Student: A tryptophan at the very end of the chain marks this site on the phage gp6-like head-tail connector protein from Erysipelotrichaceae.

The target sequence is: MDKILEKVKVALRIKNSTAYDDEIETYIRACLYDLDRLNIVYEPDDPEDEIITCIICYVKSKFGSGNESYKESMKAAYRDLRMAIFLDKSHRW

The starting 65-residue minibinder is: SRNELIDRFAELVQASGLDSEGRDALLEVMAELPKNASEEEEDQLLEIVKEAIEIIKALEAAAAQ

How do they meet?

Tutor: The structures here are models, so every effect on binding is a prediction, not a measurement. The binder's first two helices and the following loop cover the target's L38, M83, F86, L87 and W93, a nonpolar patch bordered by its charged R37, D80, R82, K89 and R92.

Student: What does R23->K/D24->E do in the binder's second helix?

Tutor: Predicted binding is essentially unchanged. E24 keeps the salt bridge to target R82 and the contact with R79. K23 gives up arginine's bridge to target D80 and only grazes M83. Small contacts come and go elsewhere, and the starting design remains the current lead.

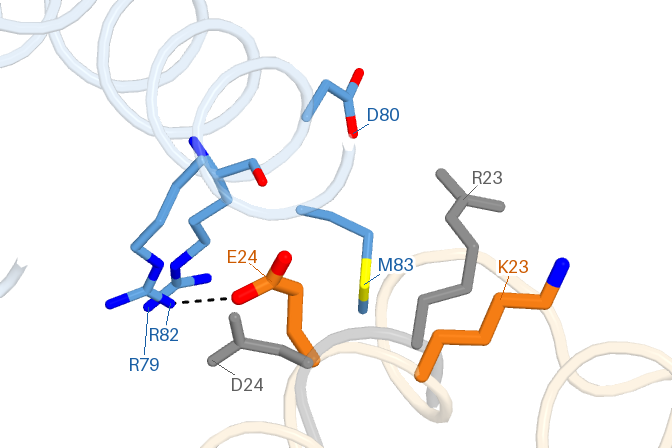
R23->K/D24->E is shown near target R79, D80, R82 and M83, with old side chains gray, new ones orange and target residues blue. In every panel, a dashed line is a polar contact in that particular model; the description keeps to bonds found in a majority of the models.

Student: And A10->P, in the first helix?

Tutor: It is computed to be unfavorable. Alanine rests against target L87, whereas the proline design cannot be placed reliably. Proline lacks a backbone hydrogen-bond donor and probably distorts the helix.

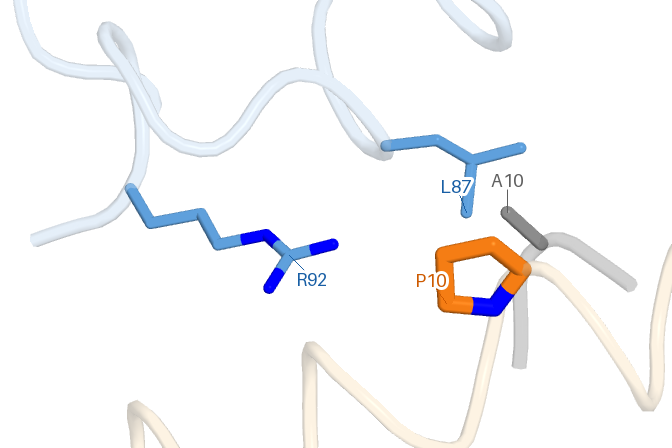
A10->P is shown with target L87 and R92.

Student: How about N3->Q, near the start of that helix?

Tutor: Predicted binding is reduced, and the binding mode becomes uncertain. N3 hydrogen-bonds to target R92 through its backbone, which glutamine could also do, so that contact doesn't explain the loss.

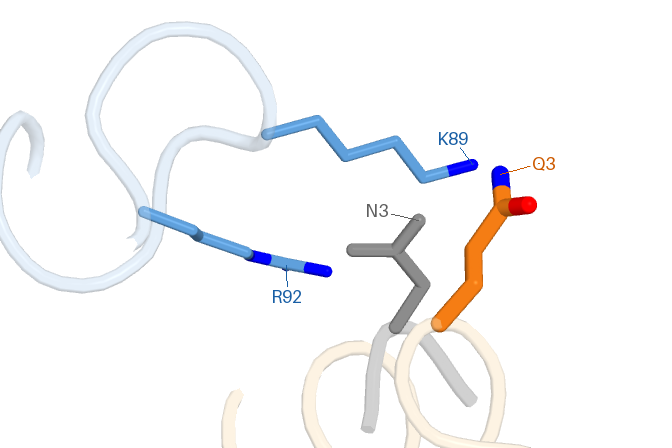
N3->Q is overlaid on the earlier design's pose beside target K89 and R92.

Student: What happens with L27->K in the second helix?

Tutor: Predicted binding is sharply reduced. Leucine nestles among target L38, M83, F86 and R82, while the lysine design finds no dependable position. Burying a positive charge there, beside an arginine, is likely costly.

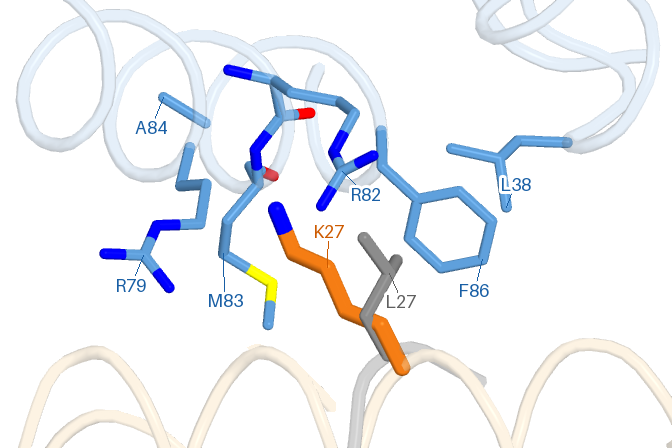
L27->K is overlaid on the earlier design's pose among target L38, R79, R82, M83, A84 and F86.

Student: Back in the first helix, what about A10->L?

Tutor: That is computed to be strongly favorable, and it becomes the current lead. Leucine meets target L87 as alanine does, but offers more nonpolar surface. Binder F9 also reaches target M83, while binder D7 loses its bridge to target K89. Better coverage of the patch may account for the gain.

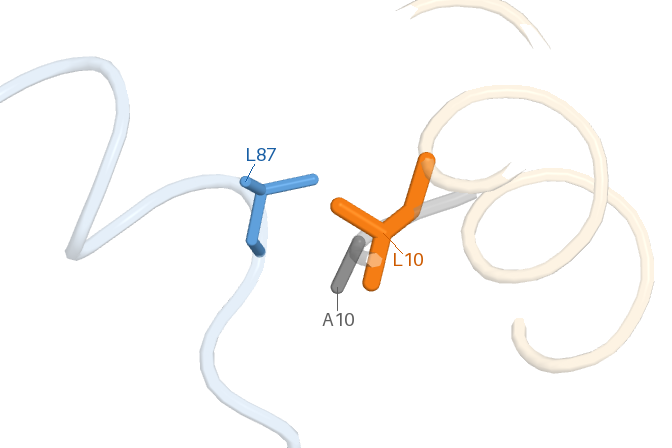
A10->L is shown against target L87.

Student: And L10->A/E60->K, which also involves the third helix?

Tutor: Predicted binding is about unchanged, so L10 stays. Alanine still touches target L87, and binder D7 regains its bridge to target K89. Neither residue at position 60 engages the target consistently. K60 might offset the loss of leucine, or leucine's advantage may be less firm than it seems.

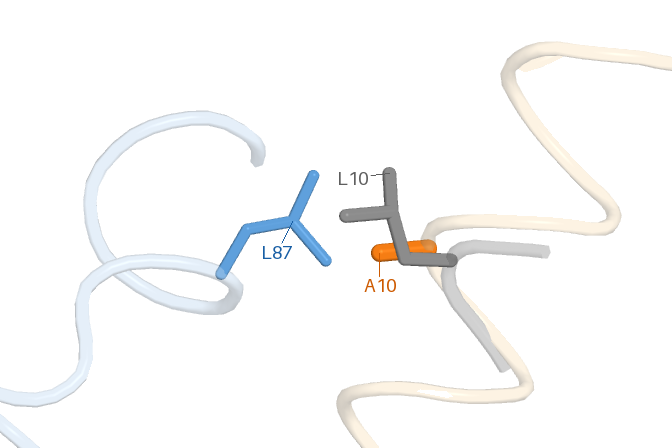
L10->A is shown against target L87.

Student: What does I48->K do in the third helix?

Tutor: Predicted binding is improved, and this design is now the current lead. Neither side chain has a lasting contact with the target, but binder L5, I6 and L33 now meet target W93. The effect is presumably indirect, perhaps through how the helices settle together.

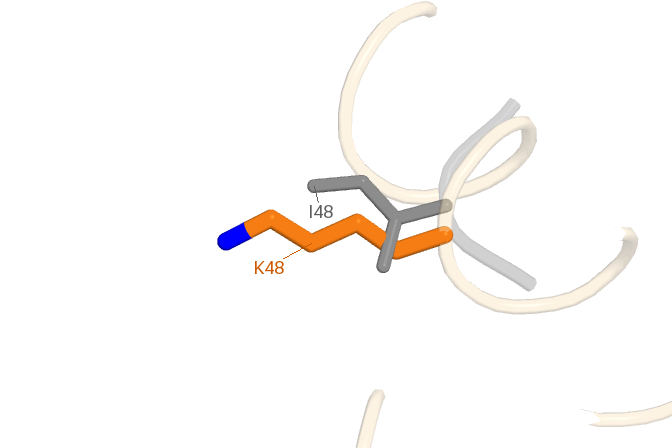
I48->K is shown, with no target residue near enough to draw.

Student: What about L10->K/D24->S, across the first two helices?

Tutor: The pair is computed to be favorable and joins K48 in the current lead. Lysine keeps the contact with target L87, plausibly through its hydrocarbon stem. Serine stays against target R79 and replaces the salt bridge to R82 with a hydrogen bond. Binder V13 gains target M83 and binder N3 picks up a backbone bond to target R92, though binder L5 leaves W93. Neither substitution can take the credit alone.

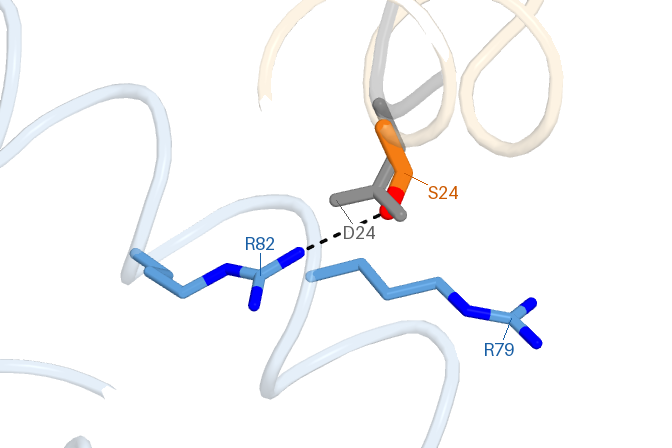
D24->S is shown with target R79 and R82.

Student: And Q14->K/S24->D, in the same two helices?

Tutor: Predicted binding is reduced. Position 14 stays out of regular contact either way. Aspartate forms salt bridges with target R79 and R82, in place of serine's hydrogen bond, yet binder V13 loses target M83. Added salt bridges need not mean a better design, though either substitution could be responsible.

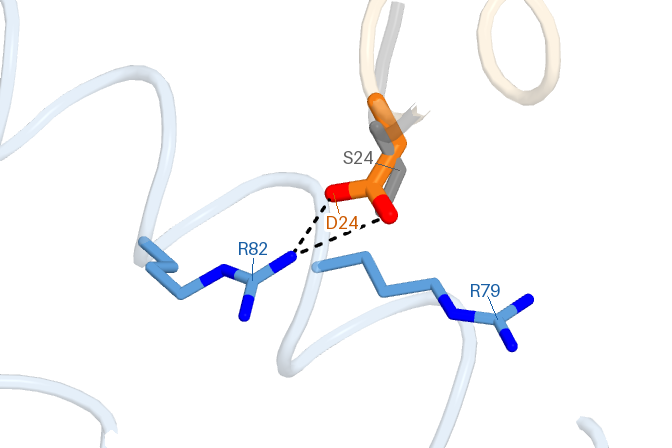
S24->D is shown with target R79 and R82.

Student: How does S20->V fare, early in the second helix?

Tutor: It leaves predicted binding roughly unchanged and is not kept. Valine has no hydroxyl, so it merely leans on target D80 where serine makes a hydrogen bond. A new salt bridge from binder E21 to target R79 may compensate.

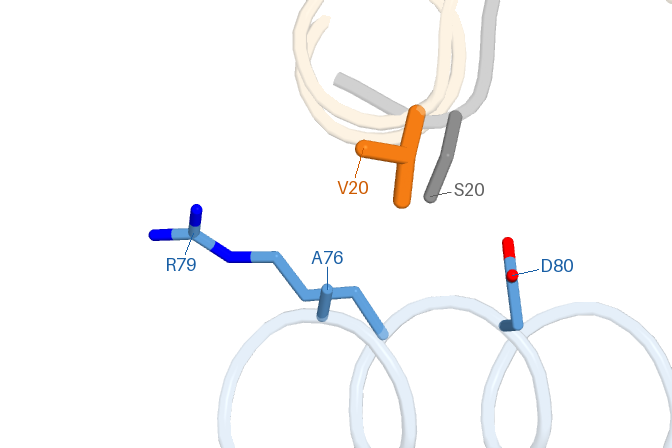
S20->V is shown with target A76, R79 and D80.

Student: What about E4->K in the first helix?

Tutor: It is computed to be strongly unfavorable. Neither residue holds on to the target, so contacts offer no explanation. A positive charge may suit the start of a helix poorly, or be repelled by the target's basic residues, but both ideas are conjecture.

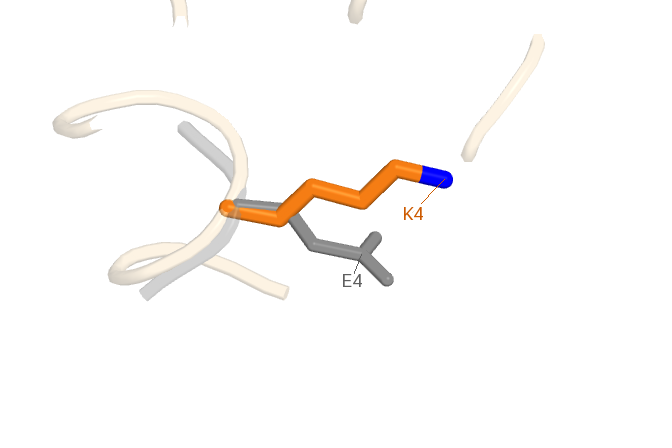
E4->K is shown, with no target residue within drawing range.

Student: And Q14->K/L33->V, reaching into the loop after the second helix?

Tutor: Predicted binding is practically unchanged, and the current lead stands. K14 again stays clear of the target. L33 only brushes target N39 and W93, whereas valine settles against W93, whose backbone gains a hydrogen bond from binder R2. Since K14 is tolerated here, D24 seems the likelier cause of the earlier loss.

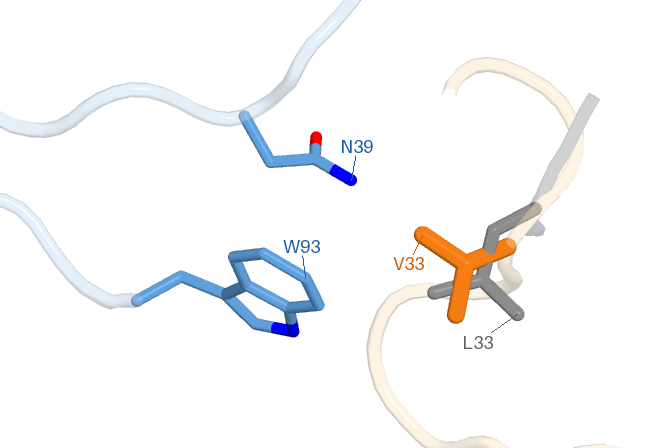
L33->V is shown with target N39 and W93.

Student: What does E28->D do in the second helix?

Tutor: Predicted binding is greatly reduced. Glutamate bridges target R37 and R82, despite the like charge of target D34 nearby. The shorter aspartate pairs with R79 and R82 instead, and the binder shifts, losing the bonds from its N3 to target R92 and the contact of its V13 with target M83. Glutamate's reach seems to hold the binder in register.

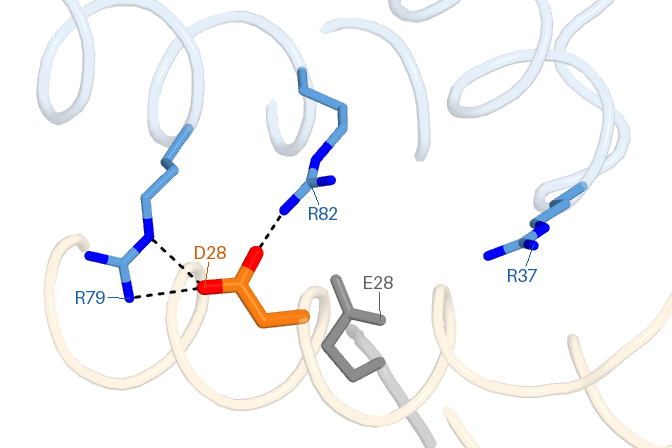
E28->D is shown with target R37, R79 and R82.

Student: And M30->F, further along that helix?

Tutor: That substitution is computed to be unfavorable. Both side chains lie against target F86, but with phenylalanine, binder I6 loses its own contact with F86. The rigid ring may crowd a space that flexible methionine shares.

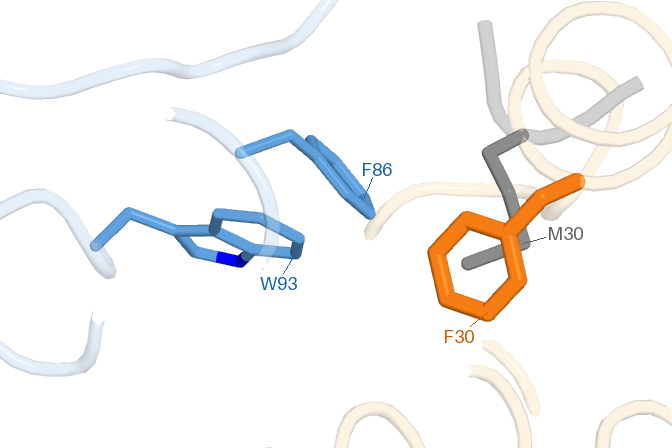
M30->F is shown with target F86 and W93.

Student: What about E21->D/L27->Q, both in the second helix?

Tutor: Predicted binding is severely reduced, with no trustworthy arrangement of the complex. In the current lead, E21 just skims target R79, while L27 fills the space among target L38, R82, M83 and F86. A polar amide in that space is the likelier cause, though the pair doesn't isolate it.

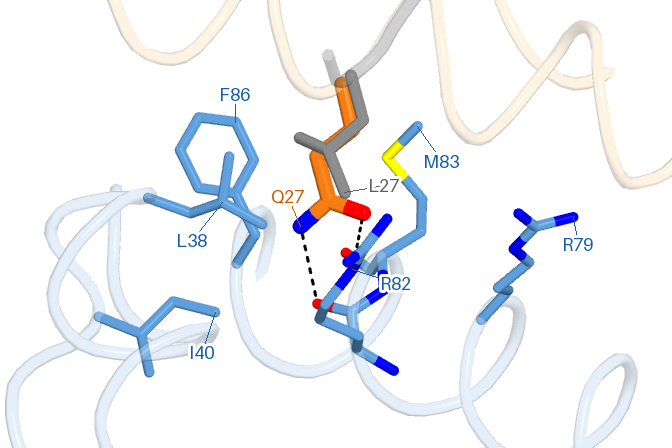
L27->Q is shown among target L38, I40, R79, R82, M83 and F86.

Student: And L27->V alone?

Tutor: It is computed to be strongly unfavorable. Valine keeps target L38 and M83 but falls short of R82 and F86, and binder V13 comes away from M83. Together with the lysine and glutamine designs, this suggests the position needs both leucine's nonpolar character and its length.

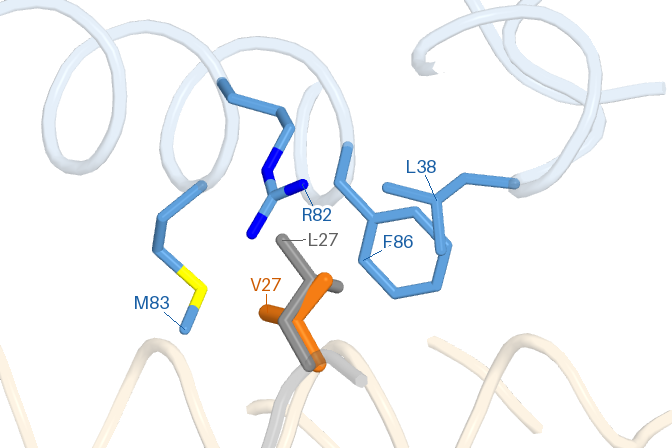
L27->V is shown with target L38, R82, M83 and F86.

Student: How does R23->K/M30->A fare in that helix?

Tutor: Predicted binding is much reduced, and the model cannot place the binder with confidence. The substitutions replace the arginine that bridges target D80 and the methionine that covers target F86. K23 is tolerated alongside E24 in the first design, so suspicion falls on alanine leaving F86 uncovered, although the background differs.

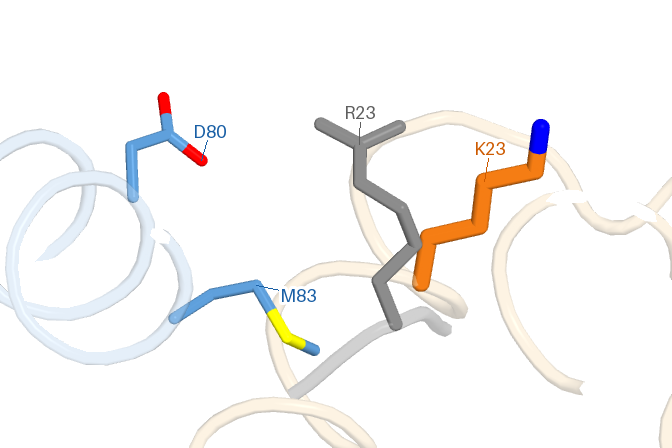
R23->K is overlaid on the earlier design's pose near target D80 and M83.

Student: And V13->F, in the first helix?

Tutor: This is computed to be highly unfavorable. Valine touches target M83, and phenylalanine extends to L87 as well, but binder N3 loses a hydrogen bond to target R92. The bulkier ring may wedge the helix out of its preferred position.

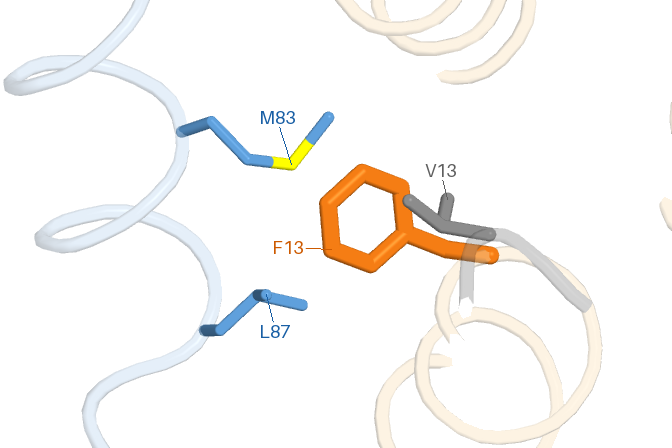
V13->F is shown with target M83 and L87.

Student: Which design comes out best overall?

Tutor: The current lead, carrying A10->K/D24->S/I48->K. Its predicted binding is greatly improved over the start, and its interface is modeled with confidence.

Its sequence is: SRNELIDRFKELVQASGLDSEGRSALLEVMAELPKNASEEEEDQLLEKVKEAIEIIKALEAAAAQ

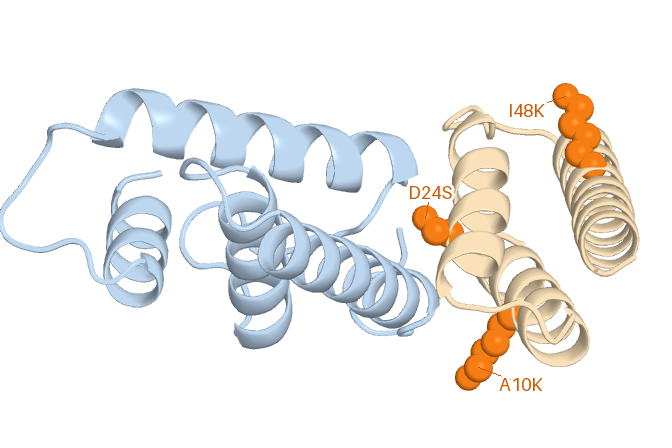
The whole final complex is shown with the target pale blue, the binder pale orange and the side chains that differ from the start as orange spheres.

Student: So what does this target want from a binder?

Tutor: The predictions favor a closely fitted nonpolar center. Binder L27 sits among target L38, R82, M83 and F86, with flexible M30 against F86 and compact V13 against M83. Binder I6 and F9 extend the cover over target F86 and L87, and position 10 can meet L87 with leucine or lysine.

Around that center, they favor a long acidic side chain at binder position 28 for target R37 and R82, and asparagine at position 3 beside target R92. The best design also has serine at 24 bonding to target R82, S20 and R23 facing target D80, and R2 and K35 against target W93. Away from the interface, they favor lysine at binder position 48 and glutamate at 4.

They argue against proline at binder position 10, polar or shorter side chains at 27, aspartate at 28, phenylalanine at 13 or 30, and probably alanine at 30. An added contact or salt bridge is not expected to help if it pulls the rest of the binder out of place.